# Shaping a minibinder against YhbY

The target is the ribosome assembly RNA-binding protein YhbY from Myxococcota.

Target sequence: MELKGKQRRHLRALGHHLEPVVYVGRNGLGEPQYEAIRQALYDHELIKIKLGKGAEIDLKEMVESIVANTRAACVQTLGKTALFYAPNPDHQRIKLPDPEKDGEDEGEEKP

Starting binder: GESEAERRRRIRRILLKYRPPFLRAGRFFRAPARAGDLPDTPEFIAALRLYRALSRLYHRAGLLSPEDQ

Here is the predicted structure of the unmutated complex.
């Protein structure tokens, strides 16, 4: 997904203290894992997913597979975790900042 | 037949009646440490998809609060 820098910073701040709610282990990523991830995103919109020691994929592969198989955007990776965002279409709770508001009251012409 | 408002009230009443077992199922399907060991069987996948469909119905009916998550 395509999040602008301001939006990514906002989501990263919101997610800083989150506990992982999904762990990817030796069974890796298949349809059951994607369905569980989809439900977690539906419930919370912003989730951390942790790559377990038994996993046969690395963090980059995990992130790429989740982005390709869900509607989530990856906000951040840190160690063995990645932070993902997807808005809930039925009950959006996280309001993203407007990416086109670069600064208020600067008042200067920009080239 | 039934008006849209009457249908919505009937569906809401049914969802309220079965809300306790739905929340109990949620404790199973939404457990934090579950992803690494999820069954890869058609039965489990079907059950999870059913749970997800019910989850959407409860949300659209306004019968789940953030604290129920």

All structures and binding effects described here are computed predictions, not measurements.

## Binder helix 2 and its surroundings

Problem: The first trial uses the starting binder as the template, the best design so far. Classify the predicted effect of A33->M + L48->I + R56->D on binding as increased, decreased or unchanged.

Solution: Greatly decreased, with no reliable pose. In the template, A33 rests on target Y23, L48 on target E35 and A36, and R56 on target Y42. Aspartate may suit this acidic surface poorly, but its effect is not isolated.

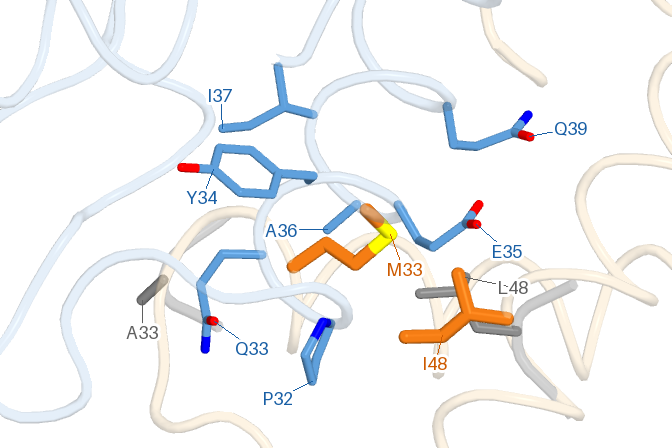
L48->I and A33->M near target P32, E35, A36 and Q39, with old side chains gray, new ones orange and target residues blue. Throughout, dashed lines are the polar contacts of just the one model drawn; the text follows the consensus of the predictions, so the two can differ.

Problem: Would you expect R49->K + Y51->L to help the binder engage the target?

Solution: No, it should hinder engagement severely, and the pose becomes uncertain. R49 forms salt bridges with target E31 and E35, while Y51 lies against target Q39. Lysine keeps the charge but may bridge two carboxylates less well.

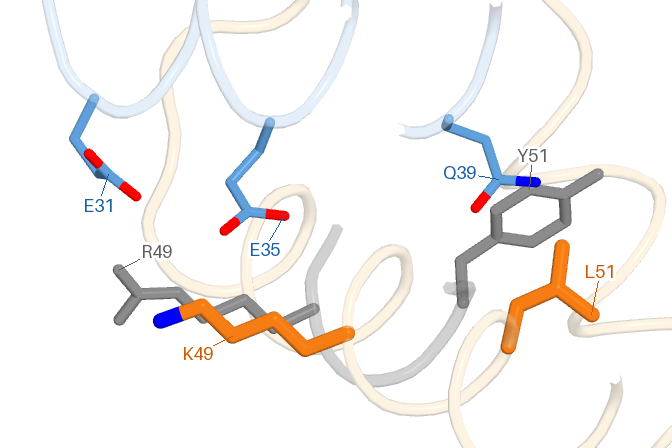
R49->K and Y51->L with target E31, E35 and Q39.

Problem: Which direction does predicted binding move with L38->R + S55->N + R56->K?

Solution: Sharply downward, without a dependable pose. Loop residue L38 covers target P32, S55 hydrogen-bonds to target Q39, and R56 leans on target Y42. Trading a nonpolar contact for a charge is one possible cause.

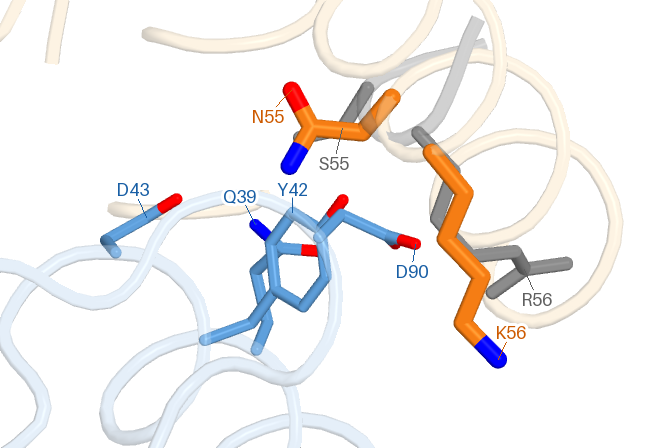
S55->N and R56->K with target Q39, Y42, D43 and D90.

Problem: Is predicted binding increased, decreased or unchanged by R34->Y + F44->K + P66->E?

Solution: Greatly decreased, and no clear pose emerges. R34 has no steady target contact and P66 only grazes target R93. F44 sits against target P32, whose nonpolar ring probably suits phenylalanine better than lysine.

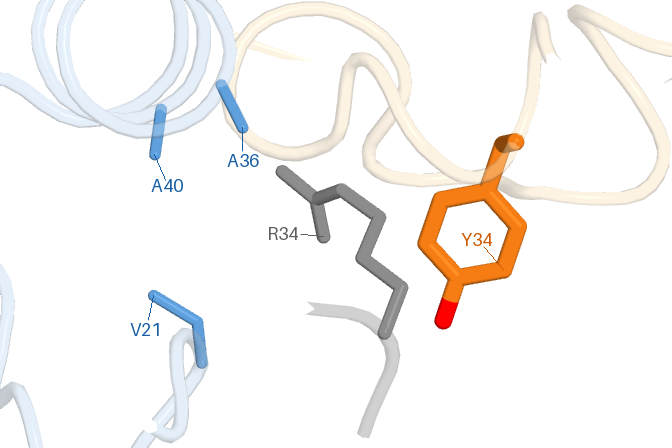
R34->Y with target V21, A36 and A40.

Problem: Should R34->I + D40->F + H59->I help engagement?

Solution: No, binding is predicted to suffer badly, and the placement is unreliable. D40 touches target P32 and H59 touches target Y42. Both partners offer nonpolar surface, so these contacts do not explain the loss.

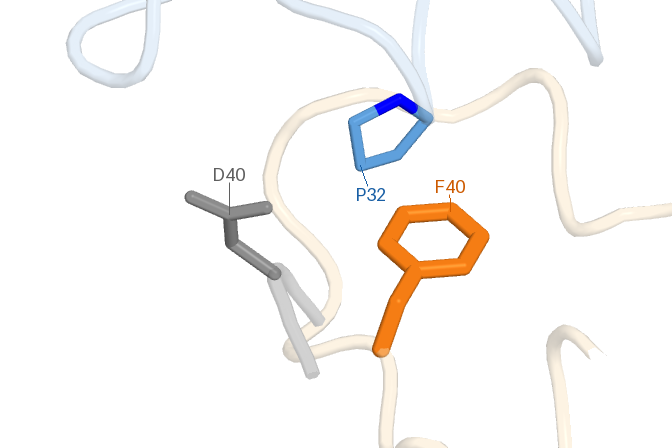
D40->F with target P32.

## The end of binder helix 1 and the loop

Problem: Which way does predicted binding move with A35->D?

Solution: Upward, and this design becomes the template. Alanine lies against target V22 and Y23, whereas aspartate only brushes target G25 and R26. Meanwhile, binder P32 settles onto target V21 and Y23, and R34 gains a hydrogen bond to target Y23. The benefit seems to come from repositioned neighbors.

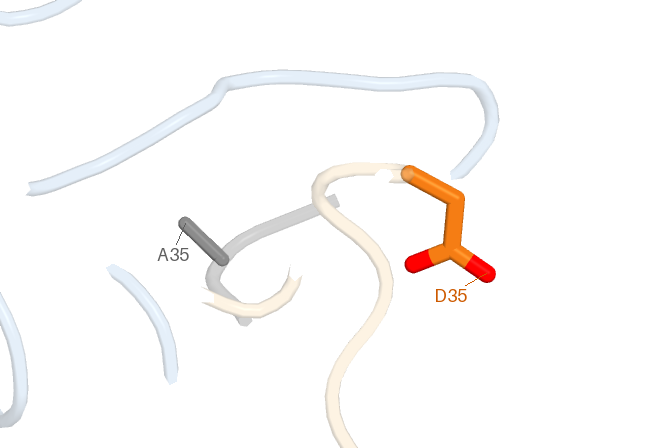
A35->D, with no target residue close enough to be drawn.

Problem: Classify the predicted effect of R34->I + F44->I on binding.

Solution: Greatly decreased, with no trustworthy pose. Isoleucine's side chain cannot supply the hydrogen bond that R34 now makes to target Y23, and it may cover target P32 less well than F44 does.

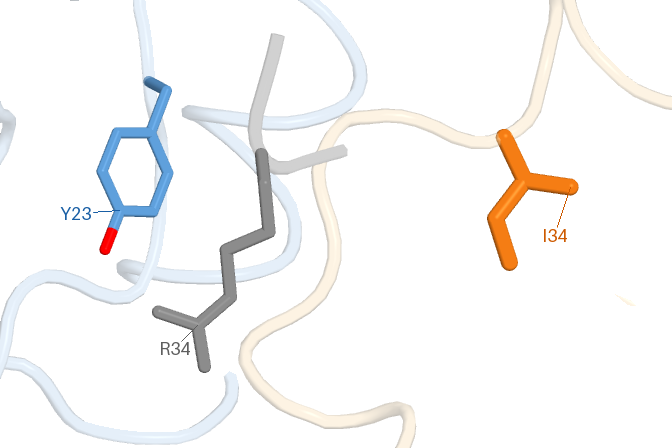
R34->I with target Y23.

Problem: Would you expect R34->I + D37->L + R60->K to help engagement?

Solution: No, it should hinder it strongly, and the pose is unresolved. D37 hydrogen-bonds to target R26 and N27 and pairs with the charge of that arginine, roles leucine cannot fill. R34's bond to target Y23 and R60's salt bridge with target D90 are also at stake.

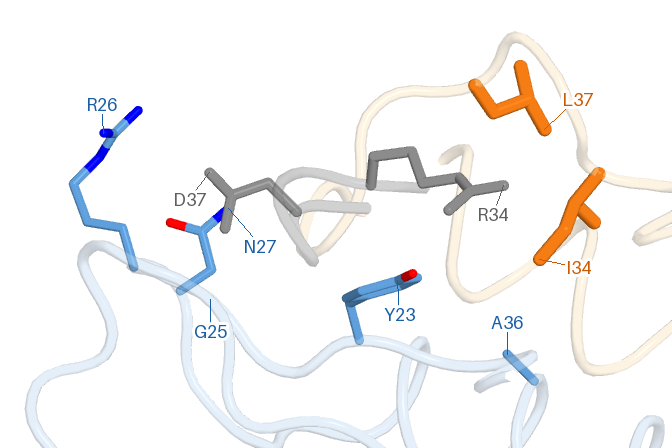
D37->L and R34->I with target Y23, G25, R26 and N27.

Problem: Where does predicted binding go with R34->K + R49->M + R52->F?

Solution: Far downward, with no settled pose. Besides altering the contact with target Y23, this removes both positive charges that pair with target E35. Leaving that glutamate and target E31 without their partners is a likely cost.

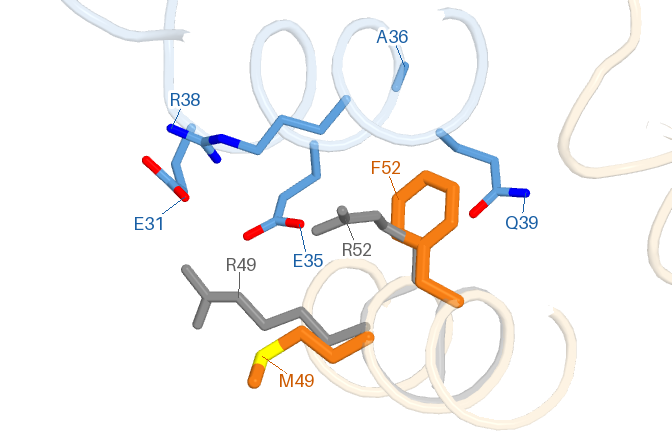
R52->F and R49->M with target E31, E35, R38 and Q39.

Problem: Do D35->A + L38->P + H59->R increase predicted binding, decrease it or leave it unchanged?

Solution: They decrease it greatly, and the pose is uncertain. D35 makes little contact, but L38 covers target P32 and Q33, and H59 meets target Y42 and H91. Proline could distort the loop, though the substitutions cannot be separated.

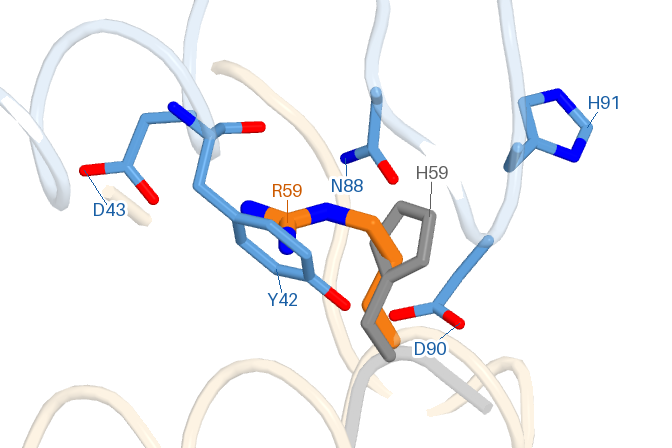
H59->R with target Y42, D43, D90 and H91.

## The middle of binder helix 2

Problem: Should S55->Y help the binder engage?

Solution: No, this substitution alone is predicted to hinder it severely, leaving no reliable pose. Serine hydrogen-bonds to target Q39. Tyrosine also has a hydroxyl, but carries it on a large ring that probably does not fit here.

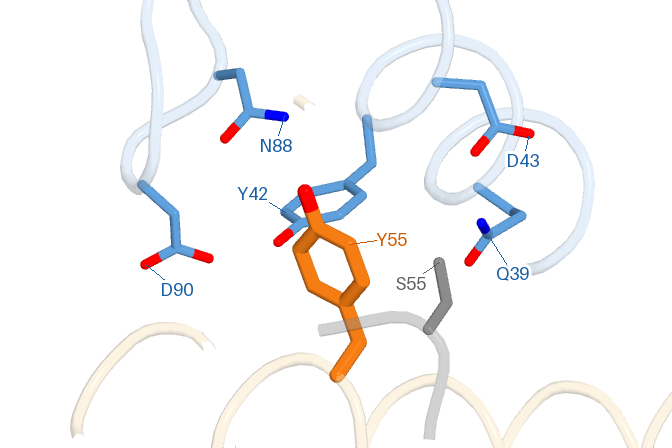
S55->Y with target Q39, Y42 and D43.

Problem: Which direction does predicted binding take with R52->V?

Solution: Steeply downward, again without a clear pose. R52 stretches across target E35, R38 and Q39 and forms a salt bridge with the glutamate. Valine lacks both the reach and the charge, which apparently outweighs any relief from repulsion by target R38.

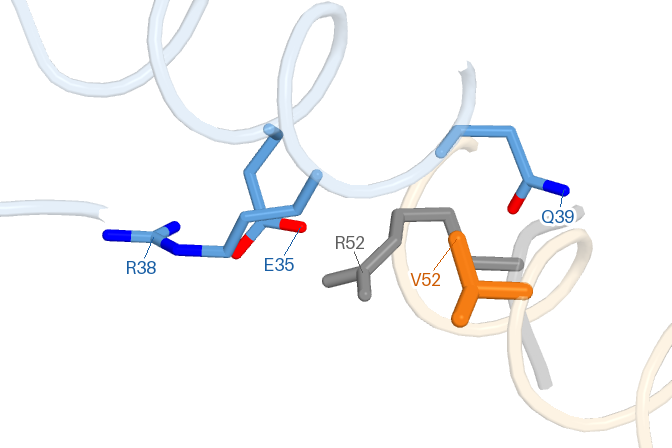
R52->V with target E35, R38 and Q39.

## The edges of the interface

Problem: Classify the predicted effect of A33->L + L38->F + R56->F.

Solution: Binding is greatly decreased, although a pose remains. L33 gains backbone hydrogen bonds with target V21 and Y23, F38 reaches target A36, and F56 still meets target Y42. D35 moves onto target residues 25 to 27, while D37 loses contacts with target N27 and binder P32 leaves target Y23. These exchanges do not readily explain so large a drop.

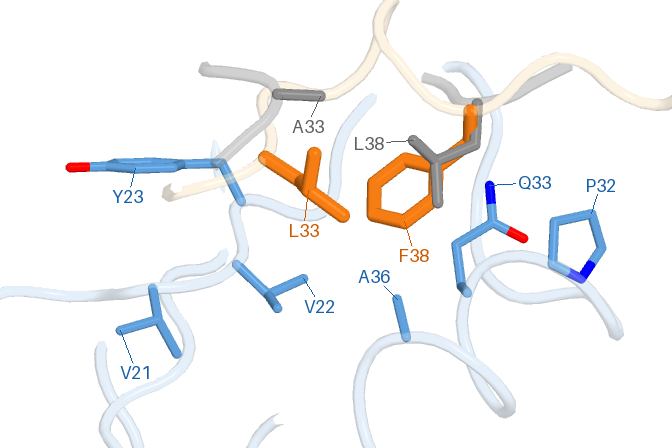
L38->F and A33->L with target V21, Y23, P32, Q33 and A36.

Problem: Would you expect L38->Y + Y51->N + R52->M to help engagement?

Solution: No, it should hinder it, though less than in the previous trial. Y38 extends to target A36, and N51 hydrogen-bonds to target Q39. M52 lies along target R38, Q39 and Y42 but gives up the salt bridge with target E35. That loss, and R34's departure from target Y23, may outweigh the gains.

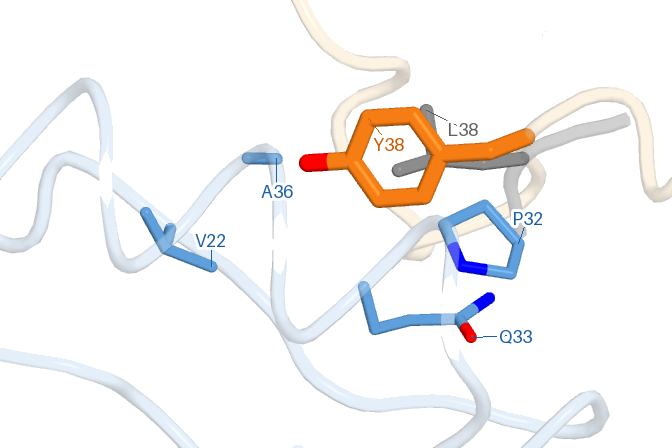
L38->Y with target V22, P32, Q33 and A36.

Problem: Which way does predicted binding move with R60->G + Q69->W?

Solution: Far downward, and the binder shifts. Glycine abandons the salt bridge with target D90, while W69 loses glutamine's contact with target D43 but has a backbone hydrogen bond with target R93. Binder R19 replaces R30 as the partner of target D43, apparently without making up the loss.

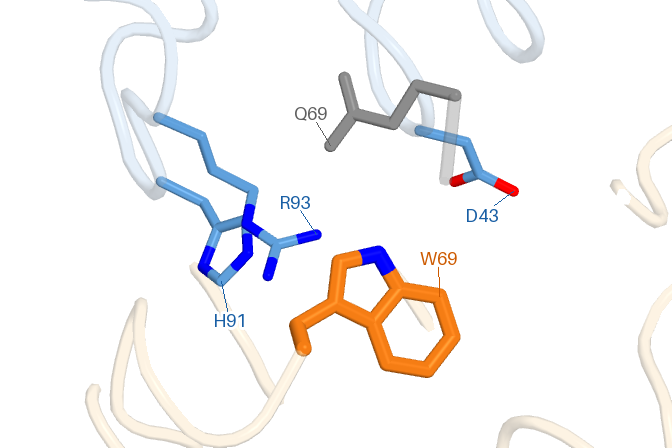
Q69->W with target D43, H91 and R93.

## Around target Q39 and along binder helix 1

Problem: Is predicted binding increased, decreased or unchanged by Y51->W + R52->F?

Solution: Greatly decreased, with no dependable pose. Both original residues touch target Q39. Two bulky rings may crowd it, and phenylalanine cannot pair with the charge of target E35.

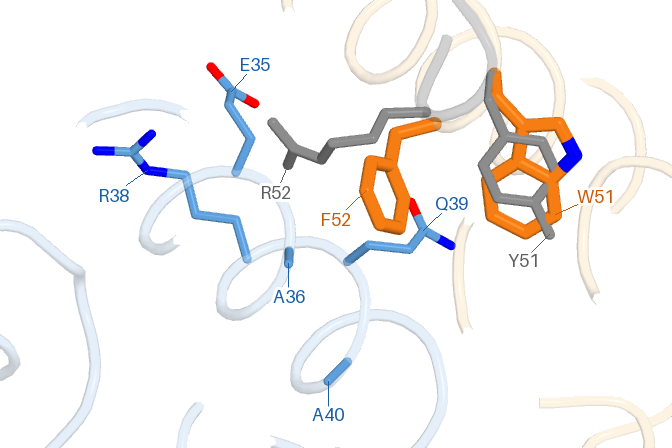
R52->F and Y51->W with target E35, R38 and Q39.

Problem: Should P32->M + Y51->K help engagement?

Solution: Yes, it should help greatly, and this design becomes the template. Yet M32 gives up proline's contacts with target V21 and Y23, and K51 only skims target Q39. Elsewhere, A33 gains a backbone hydrogen bond with target Y23 and R52 one with target Q39, while R30 and R34 lose their bonds to target D43 and Y23. Removing proline may let helix 1 settle better, but neither substitution is tested alone.

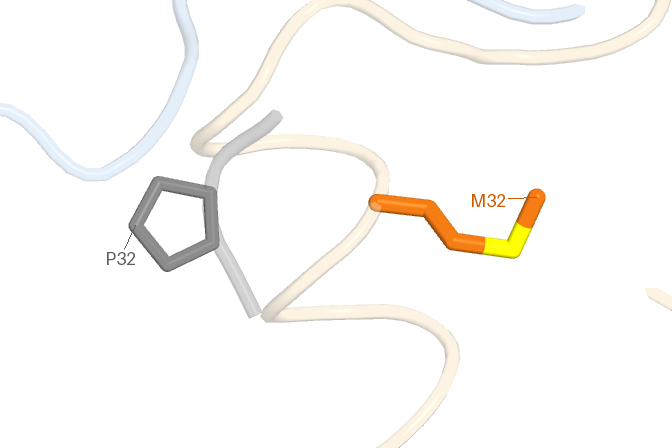
P32->M, with no target residue close enough to be drawn.

Problem: Where does predicted binding go with R49->M + K51->H?

Solution: Sharply downward, and the pose becomes unreliable. K51 hardly touches the target, so the likelier cause is the loss of R49's salt bridges with target E31 and E35.

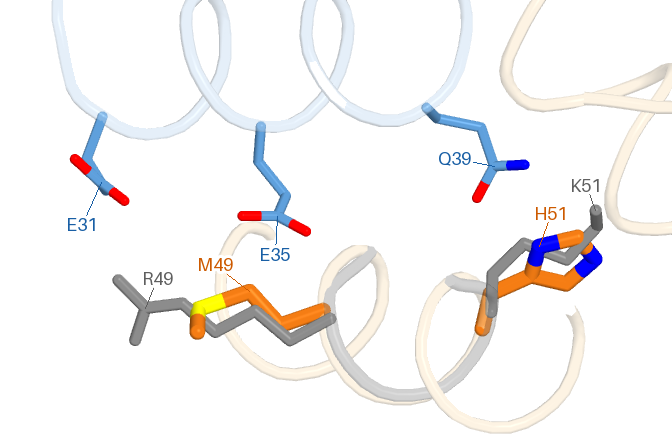
R49->M and K51->H with target E31, E35 and Q39.

Problem: Classify the predicted effect of F28->A + D35->A + K51->Y on binding.

Solution: Increased, and all three are kept. Position 28 has no steady target contact before or after, and position 35 still only grazes target Y23. The restored Y51 lies against target Q39, while F44, L48 and R52 regain contact with target P32, A36 and E35, respectively. Some other contacts lapse, and no single substitution can take the credit.

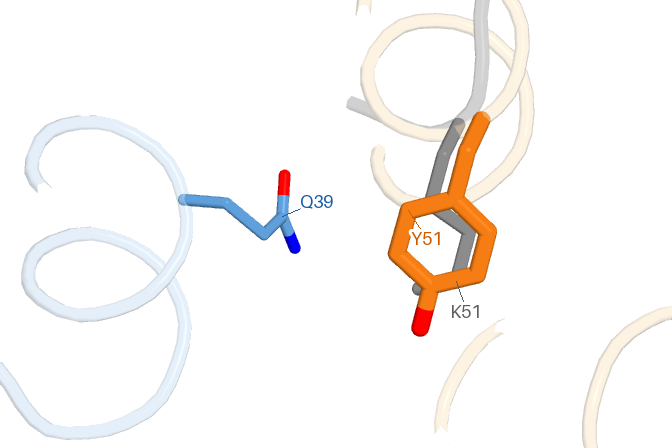
K51->Y with target Q39.

## What the target favors

This last design is the overall best, with a confidently modelled interface and far better predicted binding than the start.

Final binder: GESEAERRRRIRRILLKYRPPFLRAGRAFRAMARAGDLPDTPEFIAALRLYRALSRLYHRAGLLSPEDQ

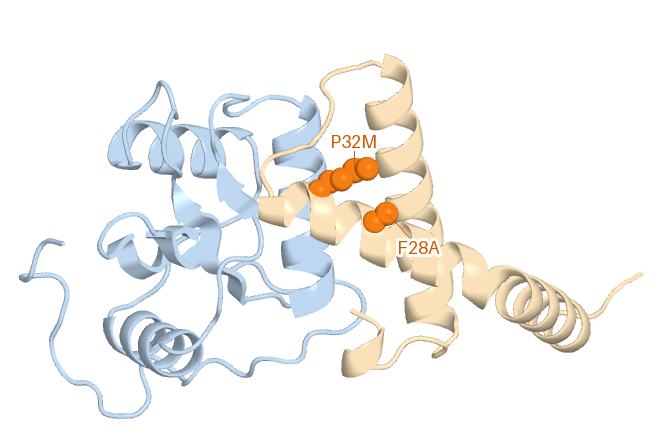
The final complex, with the target pale blue, the binder pale orange and side chains that differ from the start as orange spheres.

Only F28->A and P32->M distinguish it from the start. Neither new residue steadily touches the target, so they probably act through the shape of helix 1, where A33 and R34 now form backbone hydrogen bonds with target Y23 and V21.

The predictions favor keeping helix 2 as the main contact surface: arginines at 49 and 52 for target E31 and E35, and at 60 for target D90. They favor nonpolar L38, F44, I45 and L48 over target P32 to A36, a small hydrogen-bonding S55 and aromatic Y51 beside target Q39, and R56 and H59 against target Y42. Positions 35 and 51 allow some variation.

The clearest things to avoid are a short nonpolar residue at 52 and a bulky ring at 55, each tested alone. Replacing R34, L38, F44 or R49 is also consistently predicted to weaken binding, though always alongside other substitutions.